The target was a lipocalin family protein from Flavobacteriia. The site addressed by the binder consisted mostly of loops, edged by a few strand residues, and mixed acidic and polar groups with patches of hydrophobic surface.

Target sequence: MKSAKLKSLKRLTRILGLSVFLFLVACEEDPINVDDRTQWLGAWVCNETSGDFAPQSYTITVYEGVQLDEITITGLHNEGTSWTIDANVYNRQLQIPSQTVDGLTISGSGSINSTGEQVNMTFTFNDGTGADNVVAYWTR

The starting design was a 77-residue minibinder that faced this site with its second and third helices.

Starting sequence: DEELEEMMKKMREFVENNPDLEEFFKMKREFRKKYNKKMNEASKKSPKEAAELQEEFQQYLEEFRQLYIEVMKKQKQ

Co-folded model of the target and the binder:
């Protein structure tokens, strides 16, 4: 003696199961086995157009990280070549997970254009005295 | 640059004398704002002047890192 709500839950479970199944098929042929990092690597000019220090322009350098979806970025926010953060890239998307390096906290997101010539991003930078919300683009 | 060097001298003295982390980052922020104004002016004048100022700033950034380490050391004590 099952309620209409229990029937709806079973249908939702079947729909969710199909979605998981499609994920598994996609994963075998898809981006986990594709290294999306290459288009990001190397030196860029980062141009901040909004934020506490805008306008400012400086060089950043992107290297491969340990994982296939991982890069490292040196010198973001004009913090110099010794300040290195981790980021994840997938397709043309960039994510900077929240992290604290040398007392400086950063998080953000962005994307690279289809030609690999420009990145557009935003990030929040906090040195403990307040948040700096930054809009930037990278060119090369 | 004489003005930026004077600001660094004040930061070095501050770090030697009972520093705190919040004030350290406030002083660093003021330095960076002054640098930004000078860099924007230099960029209008010549690429060479801008590059020289940027290189000087990279040296100051490394010094900020060393001063940060010293502040952290003193905060633990």
């Amino acid at each position: 003696m099952k309620s209409a709500k229990l029937k709806s839950l079973k249908r939702l479970t079947r729909i969710l199961g199909l979605s998981v199944f499609l994920f598994l098929v996609a994963c075998e042929e898809d981006p986990i086995n594709v290294d999306d990092r290459t288009q990001w690597l190397g030196a860029w000019v980062c141009n901040e157009t909004s934020g506490d220090f805008a306008p400012q322009s400086y060089t950043i350098t992107v290297y491969e990280g340990v994982q296939l979806d991982e890069i490292t970025i040196t010198g973001l926010h004009n913090e110099g070549t010794s300040w290195t953060i981790d980021a994840n890239v997938y397709n043309r998307q960039l994510q900077i997970p929240s992290q604290t390096v040398d007392g400086l906290t950063i998080s953000g997101s962005g994307s690279i254009n289809s030609t690999g010539e420009q990145v557009n991003m935003t990030f929040t930078f906090n040195d403990g005295t307040g948040a700096d919300n930054v809009v930037a683009y990278w060119t090369r | 640059d004489e003005e930026l060097e004077e600001m660094m001298k004040k930061m070095r003295e501050f770090v030697e004398n009972n520093p705190d982390l919040e004030e350290f980052f406030k002083m660093k922020r003021e330095f960076r704002k002054k640098y930004n104004k000078k860099m924007n002016e230099a960029s209008k004048k010549s690429p060479k002047e801008a590059a020289e100022l940027q290189e000087e700033f990279q040296q100051y950034l490394e010094e900020f890192r060393q001063l940060y380490i010293e502040v952290m050391k003193k905060q633990k004590q």

All structures and outcomes here were computed rather than measured, so every verdict on binding is a prediction from a modelled interface. Each mutant carried two binder mutations and was compared with the baseline, the best design up to that point.

## Mutant 1: positions 32 and 61

With p.Arg32Asn and p.Leu61Ile, the modelled interaction got much weaker. Binder Arg32, on helix 2, had packed against target Phe53, hydrogen-bonded to the target's His77 backbone and formed a salt bridge with its Glu79. The short, neutral asparagine kept only the packing. On helix 3, isoleucine touched target Glu79 and Gly80 just as leucine had, so the lost polar contacts at position 32 were the likelier cause. The starting design remained the baseline.

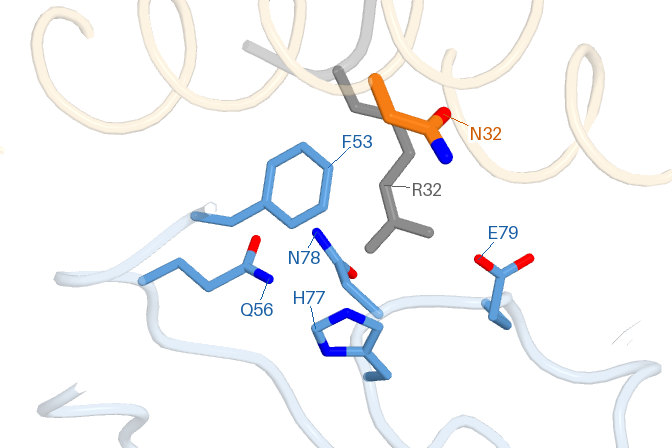
The p.Arg32Asn mutation beside target Phe53, His77 and Glu79, with the old side chain gray, the new one orange and target residues blue. In every panel, a dashed line is a polar contact in that particular model; the text follows the consensus of the predictions, so the two can differ.

## Mutant 2: positions 33 and 40

The pair p.Lys33Trp and p.Asn40Leu was predicted to be harmless but no help. Both sat on helix 2. Tryptophan lay against target Phe53 as lysine had, and leucine settled onto target Pro55, which asparagine had only grazed. Extra hydrophobic bulk apparently added little here, and neither mutation was kept.

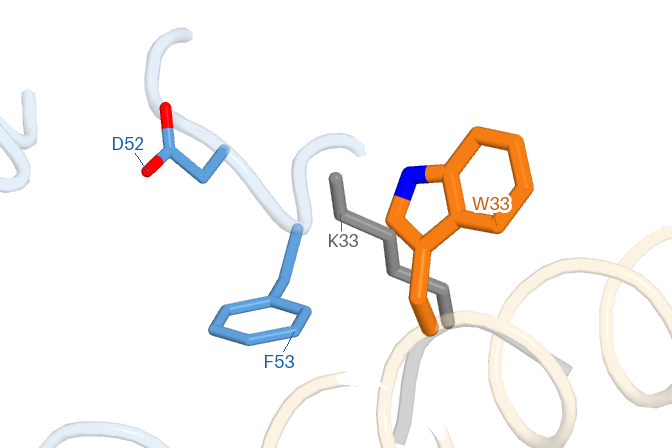
The p.Lys33Trp mutation near target Asp52 and Phe53.

## Mutant 3: positions 33 and 58

Combining p.Lys33Ala with p.Gln58Ser left the mutant behind in the prediction. Alanine hardly reached target Phe53, where lysine had packed, and serine on helix 3 gave up glutamine's faint contact with target Asn78 and Gly80. Lysine's long carbon chain can cover an aromatic ring, so position 33 may have needed reach more than charge, though either truncation could have mattered. The baseline stood.

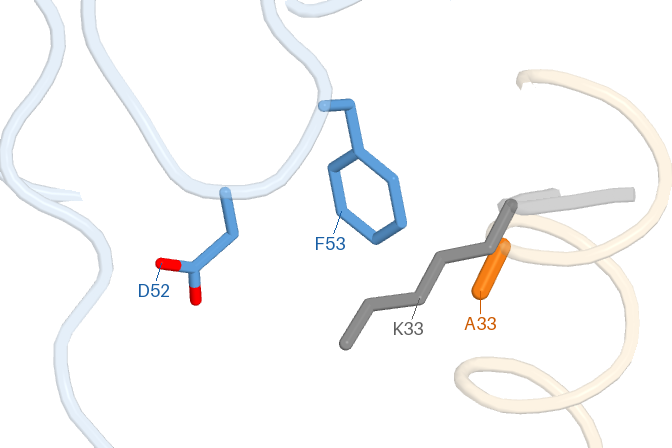
The p.Lys33Ala mutation near target Asp52 and Phe53.

## Mutant 4: positions 29 and 57

After p.Arg29Lys and p.Phe57Tyr, the modelled interaction got stronger. On helix 3, tyrosine preserved phenylalanine's packing on target Asn78 and added a hydrogen bond to that residue's backbone, as a ring hydroxyl can. On helix 2, Lys29 retained arginine's salt bridge to target Asp127 and hydrogen bond to Thr129 but let go of Asp52 and Phe53.

Nearby, binder Arg32 gained packing on target Glu79, and binder Asn36 gained a hydrogen bond to the target's Pro55 backbone. Tyrosine's new bond was an appealing explanation, but the mutations were not separated. Both entered the new baseline.

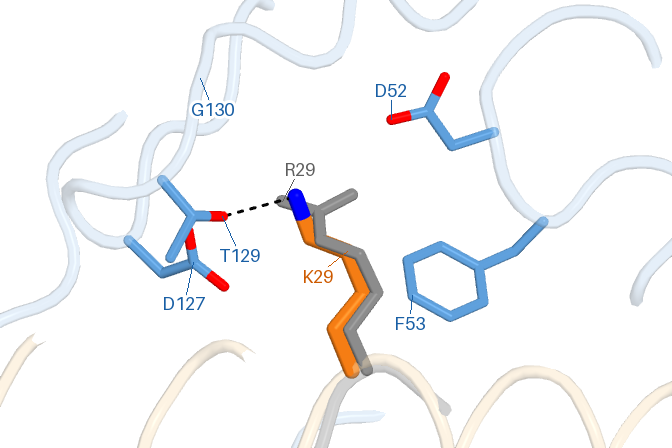
The p.Arg29Lys mutation among target Asp52, Phe53, Asp127 and Thr129.

## Mutant 5: positions 61 and 68

Two helix 3 mutations, p.Leu61Gln and p.Tyr68Ser, were predicted to be very harmful together. Glutamine traded leucine's packing on target Glu79 for hydrogen bonds to Asn78 and contact with Gly80. Serine lost tyrosine's hold on target Asp102. Helix 2 suffered too, including the salt bridge from binder Lys29 to target Asp127. The new hydrogen bonds seemingly could not repay the lost packing, and the mutant was discarded.

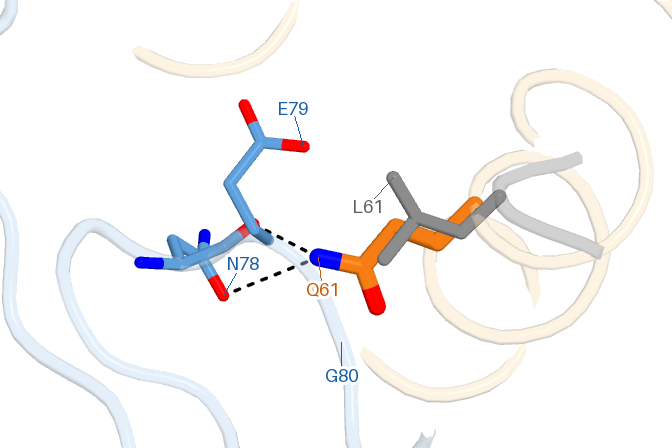
The p.Leu61Gln mutation beside target Asn78, Glu79 and Gly80.

## Mutant 6: positions 32 and 36

The mutant carrying p.Arg32Tyr and p.Asn36Gln came out far behind in the prediction. Tyr32 packed on target Phe53, Gln56 and Asn78 and hydrogen-bonded to the last two, but arginine's links to His77 and Glu79 were gone. One turn along helix 2, Gln36 packed on target Phe53 and kept asparagine's bond to its backbone, while losing the one to Pro55. Neutral contacts appeared to be a poor substitute for a positive charge at position 32. Neither mutation was retained.

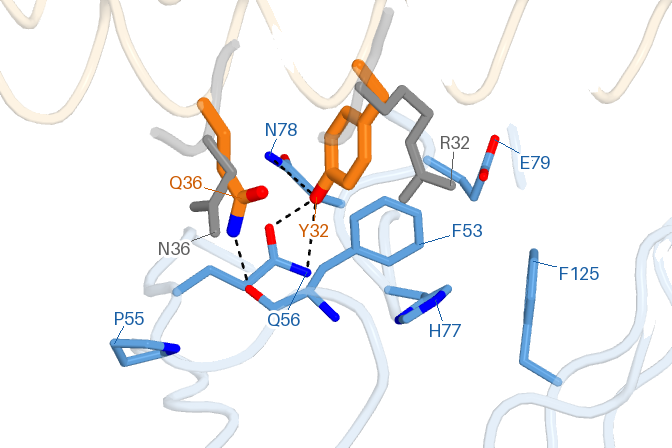
The p.Arg32Tyr and p.Asn36Gln mutations among target Phe53, Pro55, Gln56, His77, Asn78 and Glu79.

## Mutant 7: positions 28 and 57

Introducing p.Lys28Gln and p.Tyr57Met made the modelled interaction far weaker, with no reliable placement of the binder. In the baseline, Lys28 on helix 2 had paired with target Glu79, and Tyr57 had packed and hydrogen-bonded at target Asn78. Glutamine lacks the charge, and methionine lacks both ring and hydroxyl. Either loss might have mattered, but the new contacts could not be read. The baseline was unchanged.

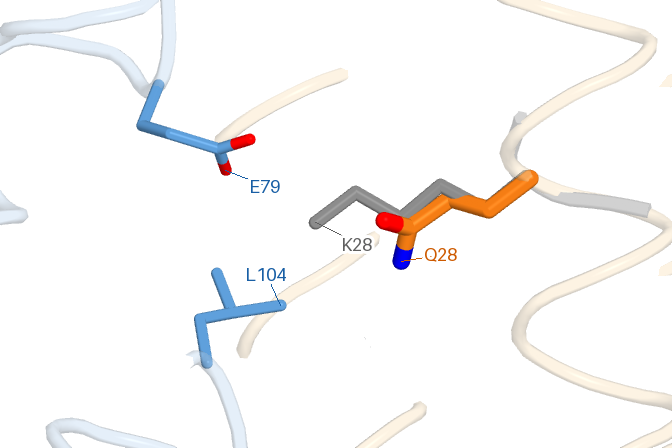
The p.Lys28Gln mutation near target Glu79 and Leu104.

## Mutant 8: positions 35 and 68

Replacing two tyrosines, through p.Tyr35Thr and p.Tyr68Val, was predicted to be harmful. Binder Tyr35 on helix 2 had only brushed target Asn78, whereas Tyr68 had rested on target Asp102. Neither smaller replacement made lasting contact. Binder Lys29 switched from target Asp127 to Asp52, and binder Gln54 and Gln58 found hydrogen bonds to target Asn78. These gains apparently fell short of compensating, and both tyrosines stayed.

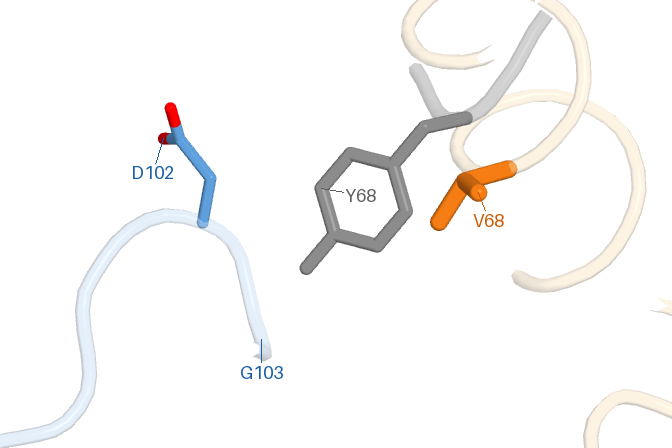
The p.Tyr68Val mutation beside target Asp102 and Gly103.

## Mutant 9: positions 58 and 68

Pairing p.Gln58Leu with p.Tyr68Val put the mutant far behind in the prediction. Leu58 just skimmed target Gly80, where glutamine had skimmed Asn78, Gly80 and Thr81. Valine again failed to reach target Asp102, and binder Lys29 lost its bridge to target Asp127. The repeated losses suggested that position 68 needed a large side chain, although the contacts did not explain why this drop was steeper than the previous one. The baseline held.

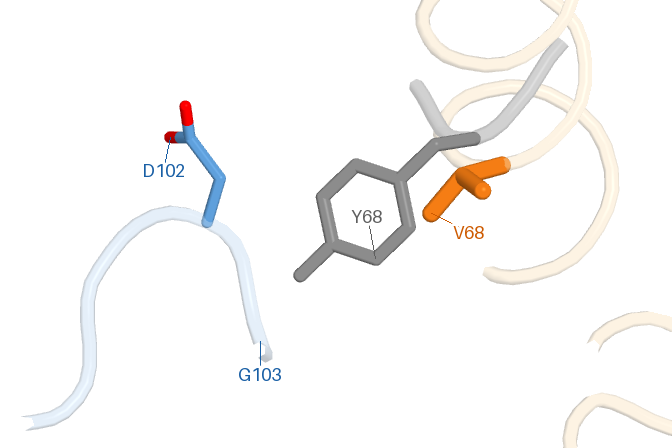
The p.Tyr68Val mutation with target Asp102 and Gly103.

## Mutant 10: positions 25 and 29

The modelled interaction got weaker with p.Phe25Lys and p.Lys29Arg. Phe25, on helix 2, had covered target Leu104 and Asp127, while lysine touched only Gly128. Arg29 regained target Asp52 and Phe53 and kept the Asp127 bridge, but lost the Thr129 bond. Binder Tyr57 also stopped packing on target Asn78. A flexible, charged chain was plausibly a poorer cover for leucine than a phenyl ring. Both mutations were dropped.

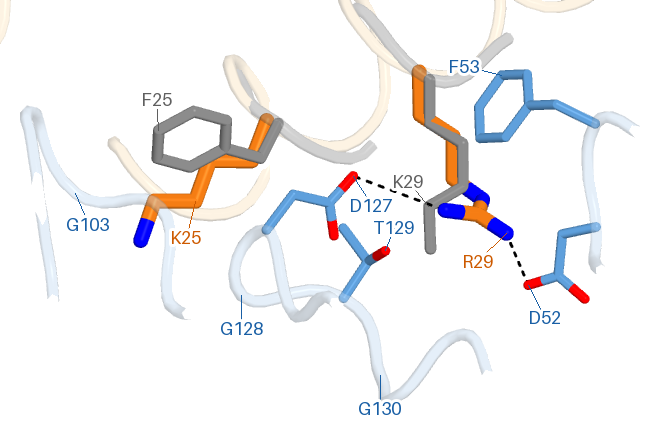
The p.Lys29Arg and p.Phe25Lys mutations near target Asp52, Phe53, Asp127, Gly128 and Thr129.

## Mutant 11: positions 25 and 68

Together, p.Phe25Tyr and p.Tyr68Arg were predicted to be harmful. Each preserved its predecessor's packing, Tyr25 on target Leu104 and Asp127 and Arg68 on target Asp102, and each added a hydrogen bond to the Asp102 backbone. However, binder Lys29 left target Asp127 and Thr129 for Asp52. Local gains may have come at the cost of a neighbour's contacts, and the baseline was kept.

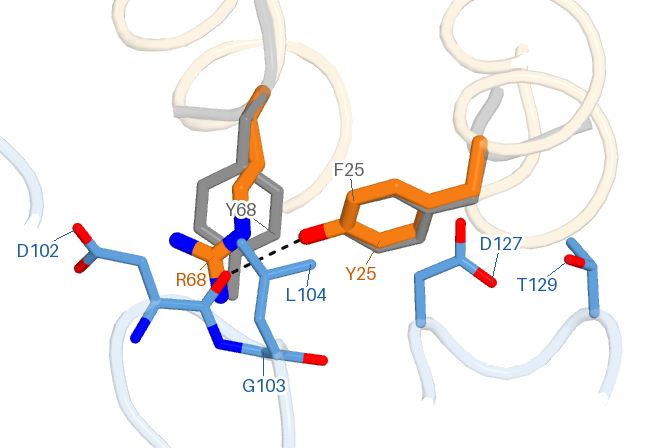
The p.Phe25Tyr and p.Tyr68Arg mutations around target Asp102, Leu104 and Asp127.

## Mutant 12: positions 25 and 32

With p.Phe25Tyr and p.Arg32Ile, the design fell far behind in the prediction, and its position on the target was too uncertain to assign contacts. Tyrosine added a hydroxyl to the ring that had covered target Leu104. Isoleucine could supply neither arginine's bond to the target's His77 backbone nor its bridge to Glu79. That fitted the earlier uncharged replacements at position 32, though tyrosine may have contributed. Neither was carried forward.

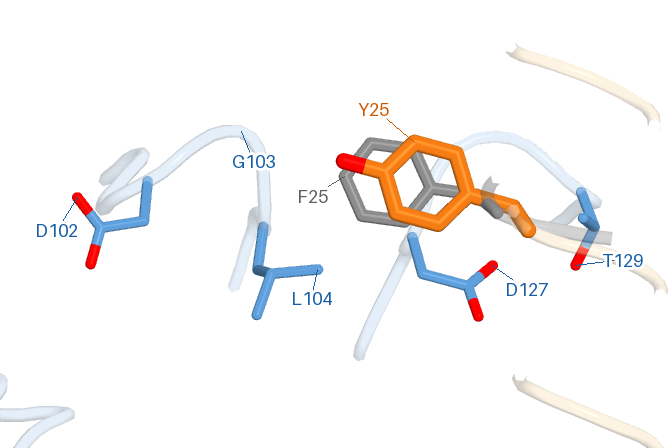
The p.Phe25Tyr mutation near target Asp102, Leu104 and Asp127.

## Mutant 13: positions 29 and 56

The combination of p.Lys29Arg and p.Glu56Lys weakened the modelled interaction. Arginine kept lysine's links to target Asp127 and Thr129 and added packing on Phe53 and Thr129. Binder position 56, on helix 3, made no persistent contact with either charge, but the adjacent Tyr57 lost its bond to the target's Asn78 backbone. That indirect loss could have explained the result, although which mutation caused it was unclear. The baseline remained.

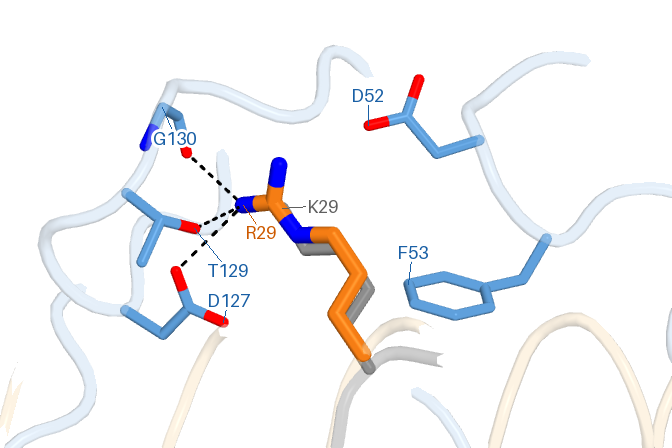
The p.Lys29Arg mutation with target Phe53, Asp127 and Thr129.

## Mutant 14: positions 36 and 61

The mutations p.Asn36Val and p.Leu61Ile were predicted to be helpful as a pair. Valine exchanged asparagine's hydrogen bonds to the target's Phe53 and Pro55 backbones for packing on Phe53 and Gln56. Isoleucine rested on target Glu79 as leucine had. A compact nonpolar group may have suited this spot, since exposed hydrogen bonds compete with water, but valine was never tested alone. Both mutations joined the baseline. Isoleucine's presence here also supported the view that losing Arg32 had hurt the first mutant.

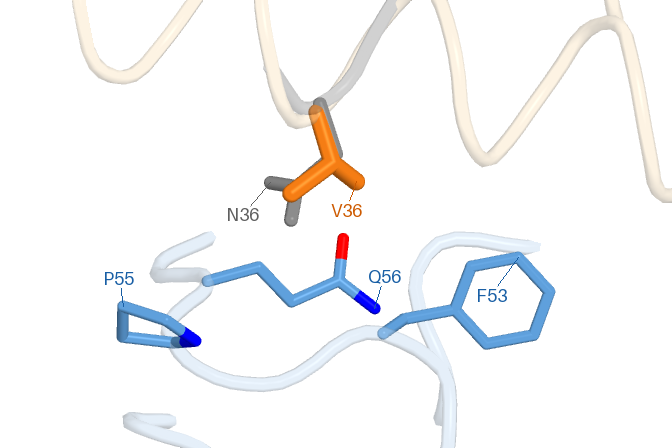
The p.Asn36Val mutation beside target Phe53, Pro55 and Gln56.

## Mutant 15: positions 32 and 69

Making p.Arg32Lys and p.Ile69Lys left the modelled interaction about the same. Lys32 reproduced arginine's packing on target Phe53, bond to the His77 backbone and bridge to Glu79, losing only the packing on Glu79. Position 69, on helix 3, had no stable contact before or after, while binder Arg65 gained polar contacts with target Glu79 and Ser82. A long, positive side chain seemed sufficient at position 32, but neither mutation was adopted.

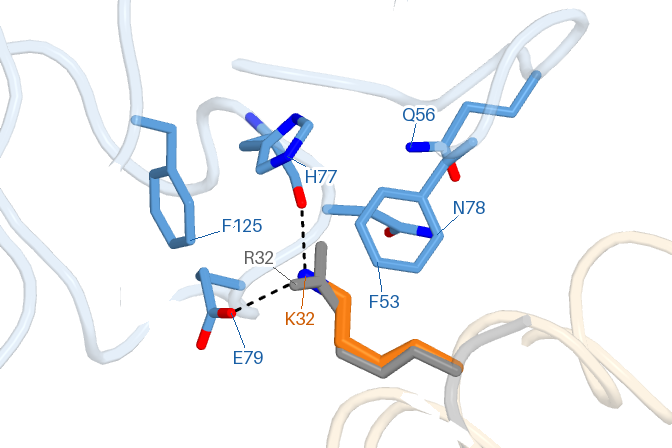
The p.Arg32Lys mutation among target Phe53, His77 and Glu79.

## Mutant 16: positions 32 and 66

The mutant with p.Arg32Lys and p.Gln66Glu came out level in the prediction. Lysine again held target Phe53, His77 and Glu79, and position 66 on helix 3 stayed clear of the target as either glutamine or glutamate. This time no gains appeared elsewhere, which strengthened the inference that lysine could stand in for arginine. The baseline stayed in place.

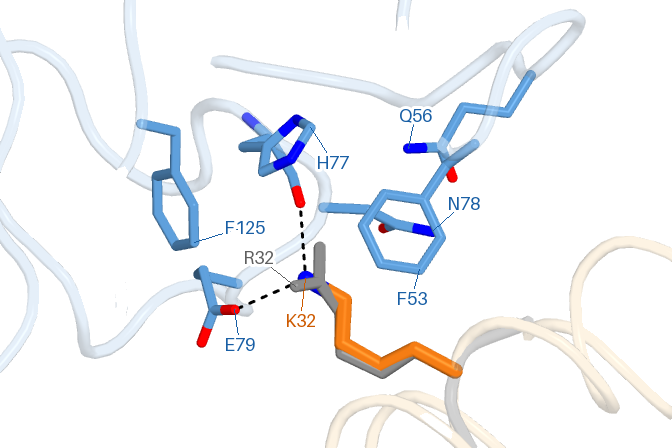
The p.Arg32Lys mutation with target Phe53, His77 and Glu79.

## The final design

The best design was mutant 14, carrying p.Arg29Lys, p.Asn36Val, p.Phe57Tyr and p.Leu61Ile. It came out ahead of the start in the prediction, with a confidently modelled interface.

Final sequence: DEELEEMMKKMREFVENNPDLEEFFKMKKEFRKKYVKKMNEASKKSPKEAAELQEEYQQYIEEFRQLYIEVMKKQKQ

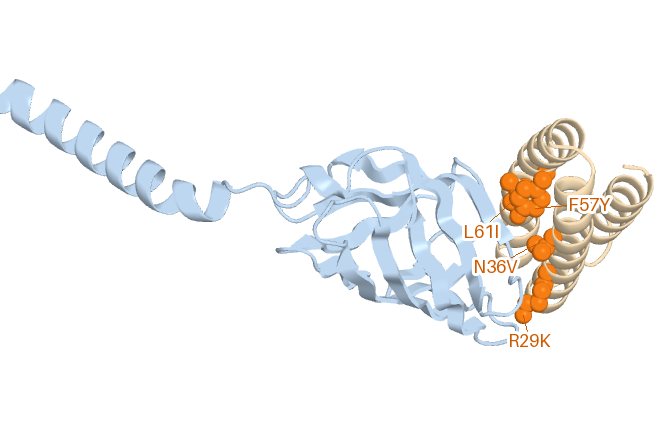
The final complex, with the target pale blue, the binder pale orange and the side chains that differ from the start as orange spheres.

## What the target wanted

On helix 2, the predictions favored a long, positive side chain at binder position 32, either arginine or lysine, to reach target Glu79 and the His77 backbone. Lys28 supplied a second charge for Glu79. Around target Phe53, they favored a long side chain at position 33 and valine at 36, while Phe25 covered target Leu104 and Lys29 bonded to target Thr129.

On helix 3, they favored tyrosine at 57 against target Asn78, a branched hydrophobic residue at 61 against Glu79, and tyrosine at 68 over Asp102 and Gly103. Binder Glu62 and Arg65 added polar contacts with target Ser82 and Asp102, respectively, but were never varied.

Because mutations came in pairs, each preference remained an inference. The predictions argued against removing the charge at position 32, shrinking position 68 or replacing Phe25, and against accepting new hydrogen bonds that came with the loss of established packing or salt bridges.